Reading an antibody interface on UPF0102 protein KDB80_03200

The surface the binder covers is a loop near the target's amino terminus and the helix that follows it, bordered by a few strand residues and a loop from the far end of the chain. The target is UPF0102 protein KDB80_03200 from a Planctomycetota bacterium, and the binder is an antibody Fv. All structures and binding outcomes here are computed, and none has been measured in the laboratory.

Target sequence: MTPPPRRAKAPRSELGAAGEELAATRLRASGYRIVARNLRTRIAEIDILARRRRLWVAVEVKTRRGPVAPERTVDPRQLERLADALRALAPSLAPRPRSLRVDVVAITVPVPDSDPELWHFPGDAFPPDG

Starting design: VH: EVQLVESGGGLVQPGRSLKLSCLASGSTLSDYNMKWIRQAPGKGLEWVASIDAGDGDTYYADTVKGRFTISRDNARNTLYLQMTSLRSEDTALYYCAASPTYKYRGAIAFWGPGTVVTVSS VL: EIVLTQSPTTMAASPGEKVTLNCLASSSVYSVTWYQQKSGASPKLWIYGTSNLASGVPNRFSGSGSGTSYSLAISSMEAEDVATYYCLHLSLNLRYTFGAGTKLELK

Binder residues carry H: for the heavy chain or L: for the light chain, and target residues have no prefix. Numbering runs sequentially along each chain and follows no antibody scheme.

In the starting model, the heavy chain lies along the target loop from A10 to S13. On the helix, E14 forms a salt bridge with H:K35 and a hydrogen bond with L:Y96, while L:Y30 rests against E21, L22 and T25. CDR-L3 reaches the far loop at D113 and P116. Each round makes one or two swaps in the running best, which at first is this starting design.

Round 1 pairs H:Y59P with L:L94I. H:Y59, in CDR-H2, only grazes R65, while L:L94, in CDR-L3, packs against E14 and L15. The model predicts greatly impaired binding, and the starting design stays. The variant has no reliable pose, so its contacts cannot be read. Proline may distort the heavy-chain backbone, or isoleucine, which branches closer to the backbone than leucine, may fit poorly against the helix.

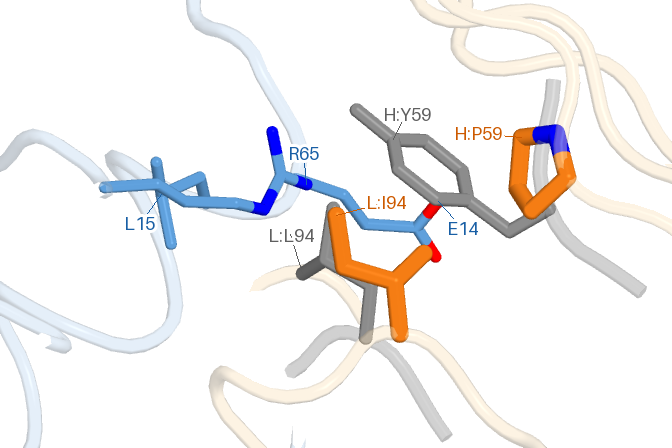
The swaps L:L94I and H:Y59P near E14, L15 and R65, with old side chains gray, new ones orange and target residues blue. Only one of the repeated predictions is pictured each time, with dashes for its possible hydrogen bonds; a bond that most other predictions lack is treated as absent in the text.

Round 2 makes H:Y102K and H:R105G in CDR-H3. H:Y102 lies against A10 and P11 and hydrogen-bonds to the A10 backbone. H:R105 touches E21 and R37, forming a salt bridge with E21 but sitting near the positive charges of R28 and R37. The pair is predicted to boost affinity and joins the running best.

H:K102 now contacts N38 and forms a salt bridge with E45, though it is close to the like charge of K9. H:G105 hardly meets the target. Elsewhere, H:T101 loses its P11 contact and its hydrogen bond to R12, and L:L92 leaves L22. Plausibly, a positive charge is better placed beside E45 than among arginines, but neither swap is tested alone.

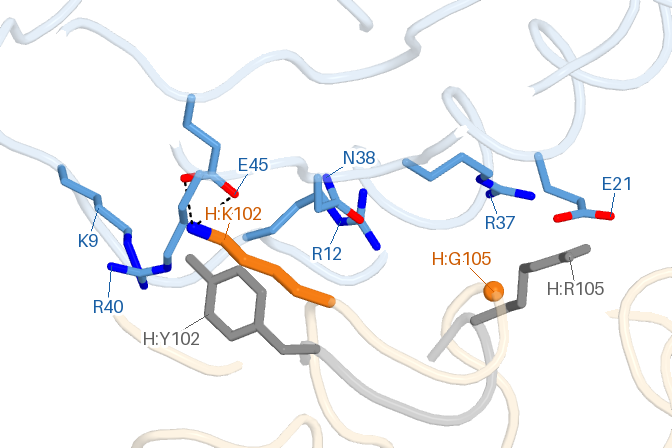
H:Y102K and H:R105G, shown with target residues including K9, E21, R37, N38 and E45.

Round 3 tries L:L94R, replacing the leucine that rests on E14 and L15. Placed in the running best, it shifts predicted binding sharply for the worse and is dropped. No dependable pose emerges. Arginine near a glutamate sounds attractive, but E14 already has H:K35 as a partner, and this site probably calls for compact, nonpolar packing.

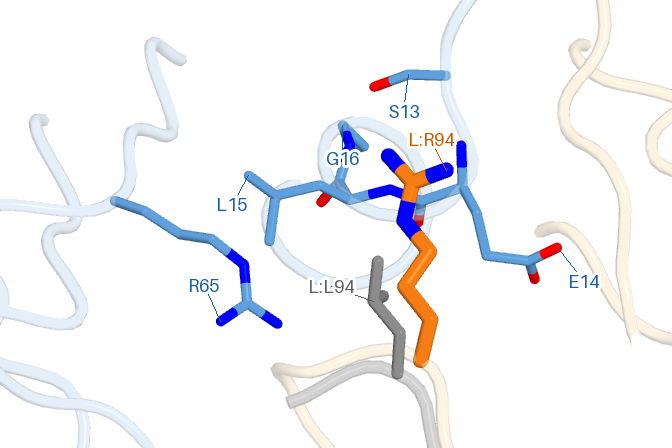
L:L94R laid onto the earlier design's pose, beside S13, E14, L15, G16 and R65.

Round 4 changes CDR-H2 with H:D52Q and H:D55W. H:D52 touches S13 and E14 and hydrogen-bonds to the E14 backbone, despite their like charges. H:D55 has no consistent target contact. Modelled binding is severely impaired, so neither swap is kept. The model cannot place this variant with confidence. Glutamine may be too long to preserve the backbone bond, or the bulky tryptophan may disturb the loop.

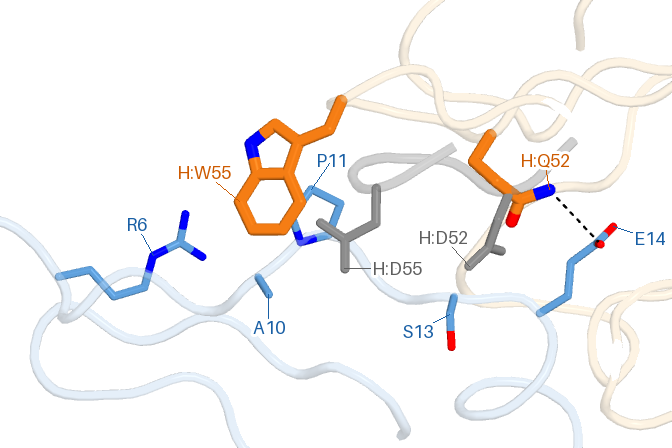
H:D52Q and H:D55W with target residues R6, A10, P11, S13 and E14.

Round 5 replaces glycines through H:G54V in CDR-H2 and H:G106F in CDR-H3. H:G54 just brushes P11, and H:G106 just brushes A17. Together the swaps boost computed affinity, and both are carried forward.

H:V54 sits against P11, R12 and S13, and H:F106 against E21. H:T101 regains P11, and H:D52 no longer lies close to the charge of E14. The likely explanation is that the new side chains fill space the glycines left empty, although their shares are unknown. Notice that even a glutamate offers a nonpolar stretch of side chain for a ring to lean on.

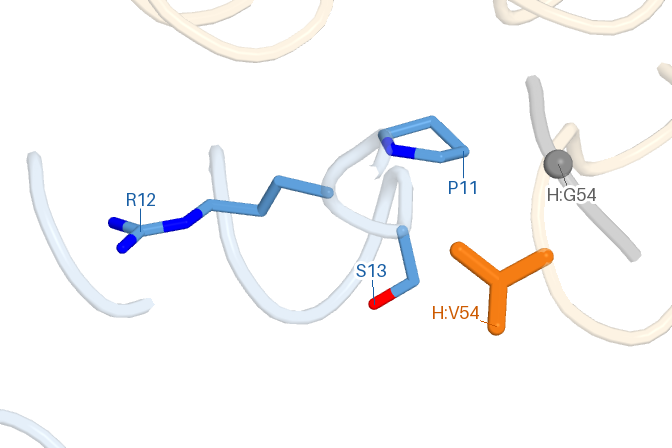
H:G54V beside target residues P11, R12 and S13.

Round 6 makes L:G49S in CDR-L2, where the glycine has only a glancing contact with E21. This swap shifts predicted binding favorably and enters the running best. L:S49 hydrogen-bonds to E21. Since the swap comes alone, the gain belongs to it, probably because a small hydroxyl side chain can reach the carboxylate without crowding its neighbors.

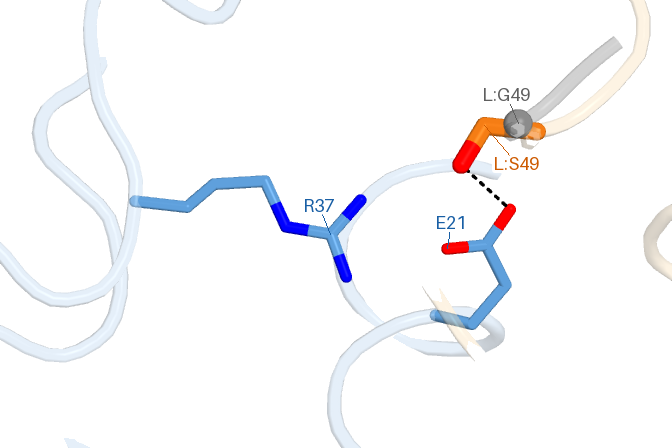
L:G49S with target residues E21 and R37.

Round 7 combines H:D52N and L:N93D. H:D52 touches S13 and bonds to the E14 backbone, while L:N93, in CDR-L3, lies against D113 and hydrogen-bonds to its backbone. The model reports greatly impaired binding, and the running best stands. Without a trustworthy pose, we can only reason from chemistry. Both swaps preserve shape while changing charge, and L:D93 would lose a hydrogen-bond donor and bring an acid up to D113. The change at H:52 may also matter.

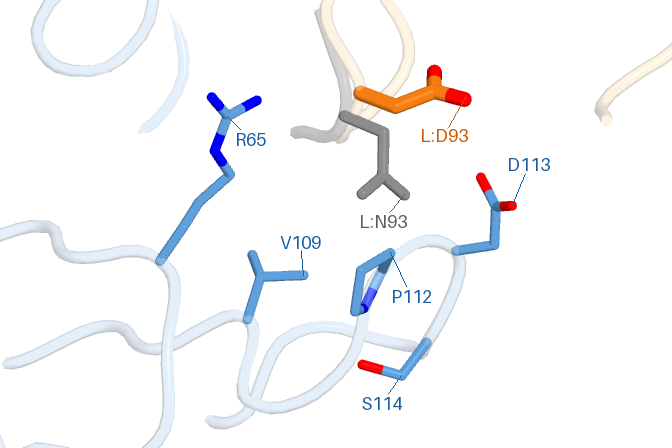
L:N93D overlaid on the earlier design's pose, near R65, V109, P112, D113 and S114.

Round 8 tries H:K102G with L:S49G. In the running best, H:K102 bonds to the A10 backbone, touches R12 and N38, and keeps its salt bridge with E45. L:S49 bonds to E21. The pair is expected to compromise affinity and is set aside. H:G102 retains only a faint contact with N38, and L:G49 a faint one with E21, while L:Y30 picks up A18. Losing the polar contacts is the likely cost, consistent with round 6.

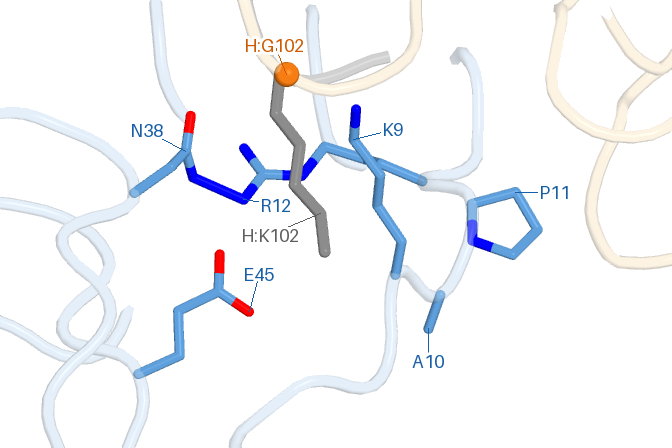
H:K102G among target residues K9 to R12, N38 and E45.

Round 9 makes H:K35G in CDR-H1, at the lysine that forms a salt bridge with E14. In the running best, the swap shifts modelled binding very unfavorably, so the lysine stays. No convincing pose is found. This single swap shows that the prediction depends heavily on H:K35, presumably because it balances the charge of E14 within the interface, though glycine could also loosen the antibody's own structure.

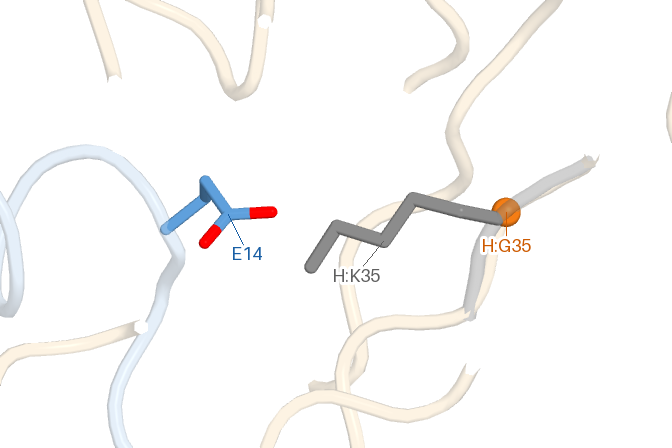
H:K35G laid onto the earlier design's pose, with target residue E14.

Round 10 pairs H:G105D with L:Y30S. H:G105 skims A17, E21 and R37. L:Y30, in CDR-L1, lies against E21 and L22, and its backbone hydrogen-bonds to T25. The computed result is much weaker binding, and both swaps are discarded. The variant's placement is uncertain. Serine cannot cover the helix as a tyrosine ring does, and the aspartate may be repelled by E21, so either could be responsible.

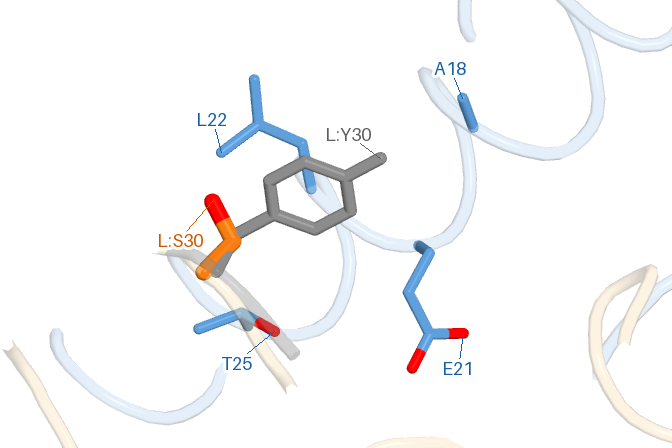
L:Y30S overlaid on the earlier design's pose, next to A18, E21, L22 and T25.

Round 11 makes H:T101V and H:K102G in CDR-H3. H:T101 touches P11 and R12 and by now has recovered its hydrogen bond to the R12 backbone. H:K102 engages A10, R12, N38 and E45. The swaps severely compromise predicted affinity and are not kept.

H:V101 preserves the packing but lacks the hydrogen bond, H:G102 only grazes N38, and L:Y30 again gains A18. Valine resembles threonine with a methyl in place of the hydroxyl. The larger loss than in round 8 suggests that this hydroxyl matters, although H:T101V is never tested alone.

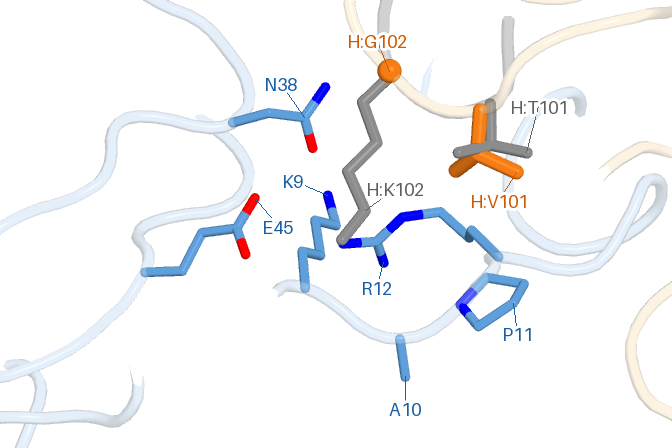
H:T101V and H:K102G with target residues K9 to R12, N38 and E45.

Round 12 tries H:F106Y and L:S31H. Both old residues touch E21, and L:S31, in CDR-L1, also hydrogen-bonds to it. The pair moves predicted binding steeply downward, leaving the running best unchanged. H:Y106 and L:H31 still contact E21, but the serine's hydrogen bond is gone and H:K102 loses N38. The lost bond and extra bulk around E21 may contribute, yet these modest changes do not fully explain so large a drop.

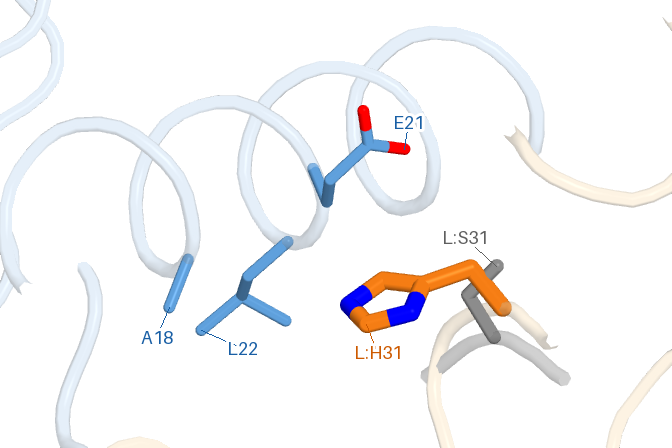
L:S31H beside target residues A18, E21 and L22.

Round 13 changes CDR-L3 with L:L94I and L:R95W. L:L94 rests on E14 and L15. L:R95, which began with a salt bridge to D113, now scarcely reaches it. The model gives strongly impaired binding, and the swaps are dropped. There is no reliable pose to inspect. Rounds 1, 3 and 13 together suggest a preference for leucine at L:94, but isoleucine always comes with another swap, and here tryptophan could itself disrupt the loop.

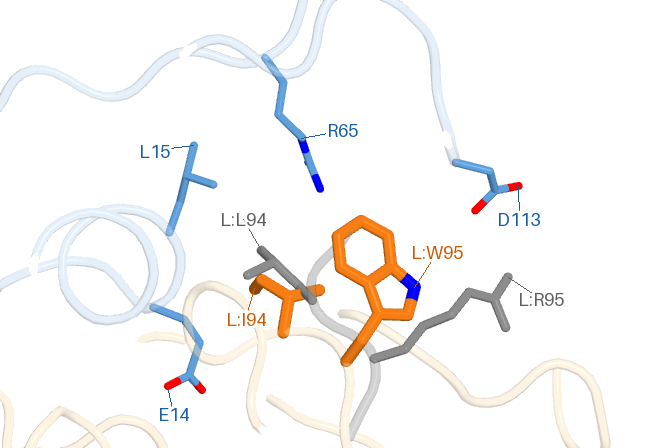
L:L94I and L:R95W laid onto the earlier design's pose, with E14, L15, R65 and D113.

Round 14 combines H:K102G and L:N93L. H:K102 contacts A10, R12, N38 and E45, and L:N93 bonds to the D113 backbone. The pair greatly compromises expected affinity and is rejected. The model settles on no clear pose. The other variants with H:K102G keep one, which casts some suspicion on L:N93L, since leucine is close to asparagine in size but its side chain cannot hydrogen-bond.

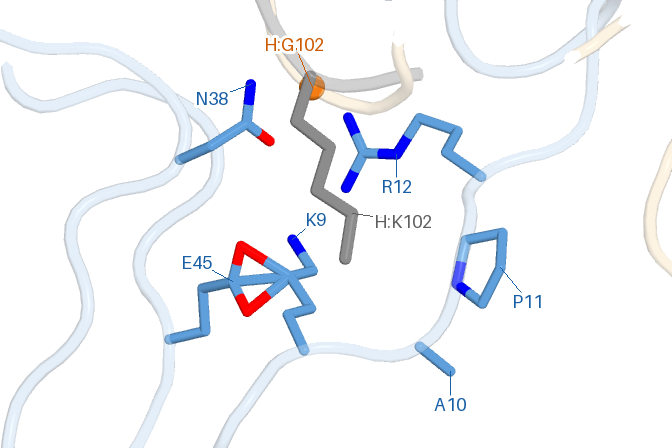
H:K102G overlaid on the earlier design's pose, among K9 to R12, N38 and E45.

Round 15 makes H:V54F and H:F106E. H:V54 sits against P11, R12 and S13, and H:F106 against E21. Placed in the running best, these swaps shift computed binding far for the worse, and neither is retained. The pose is again unresolved. Phenylalanine may be too large for the space valine fills, and the new glutamate would face the like charge of E21.

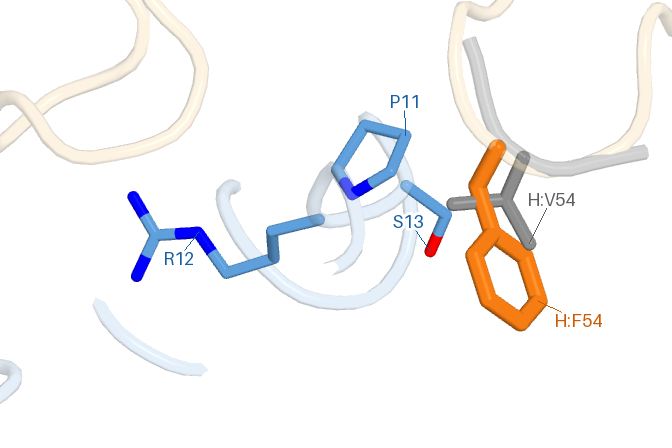
H:V54F beside target residues P11, R12 and S13.

The overall best is the design from round 6, carrying H:G54V, H:Y102K, H:R105G, H:G106F and L:G49S. It is predicted to bind far better than the start, and its interface is modelled with confidence.

Final design: VH: EVQLVESGGGLVQPGRSLKLSCLASGSTLSDYNMKWIRQAPGKGLEWVASIDAVDGDTYYADTVKGRFTISRDNARNTLYLQMTSLRSEDTALYYCAASPTKKYGFAIAFWGPGTVVTVSS VL: EIVLTQSPTTMAASPGEKVTLNCLASSSVYSVTWYQQKSGASPKLWIYSTSNLASGVPNRFSGSGSGTSYSLAISSMEAEDVATYYCLHLSLNLRYTFGAGTKLELK

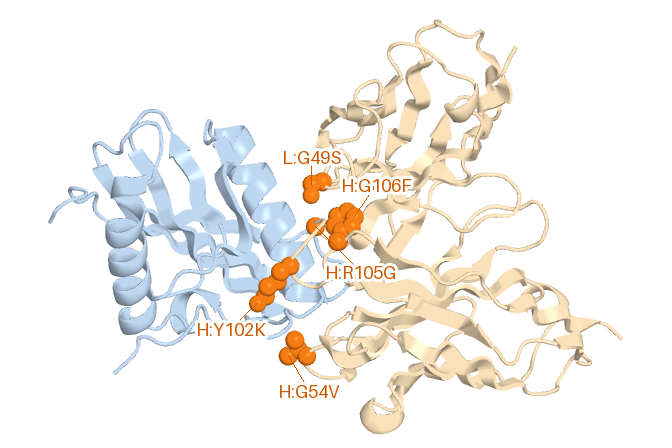
The whole final complex, with the target pale blue, the binder pale orange and the side chains that differ from the start as orange spheres.

What does this target want from a binder? The predictions favor careful handling of the helix glutamates. At E14, they favor the positive charge of H:K35, alongside a hydrogen bond from L:Y96 and packing from H:N33, L:L90 and L:L94. At E21, they favor small hydroxyl side chains at L:31 and L:49, flanked by the rings of L:Y30 and H:F106. Along the amino-terminal loop, the preferred design has a compact nonpolar residue at H:54 and hydrogen bonds to the target backbone from H:N33, H:D52 and H:T101. H:K102 reaches across to E45, and the neutral amide of L:N93 meets the far loop at D113.

Single swaps give the clearest evidence, supporting lysine at H:35, serine at L:49 and leucine over arginine at L:94. The paired swaps argue more tentatively against placing acids beside E21 or D113, arginine near R28 and R37, or extra bulk where a small residue already fits, and against giving up side chains that hydrogen-bond to the target's backbone.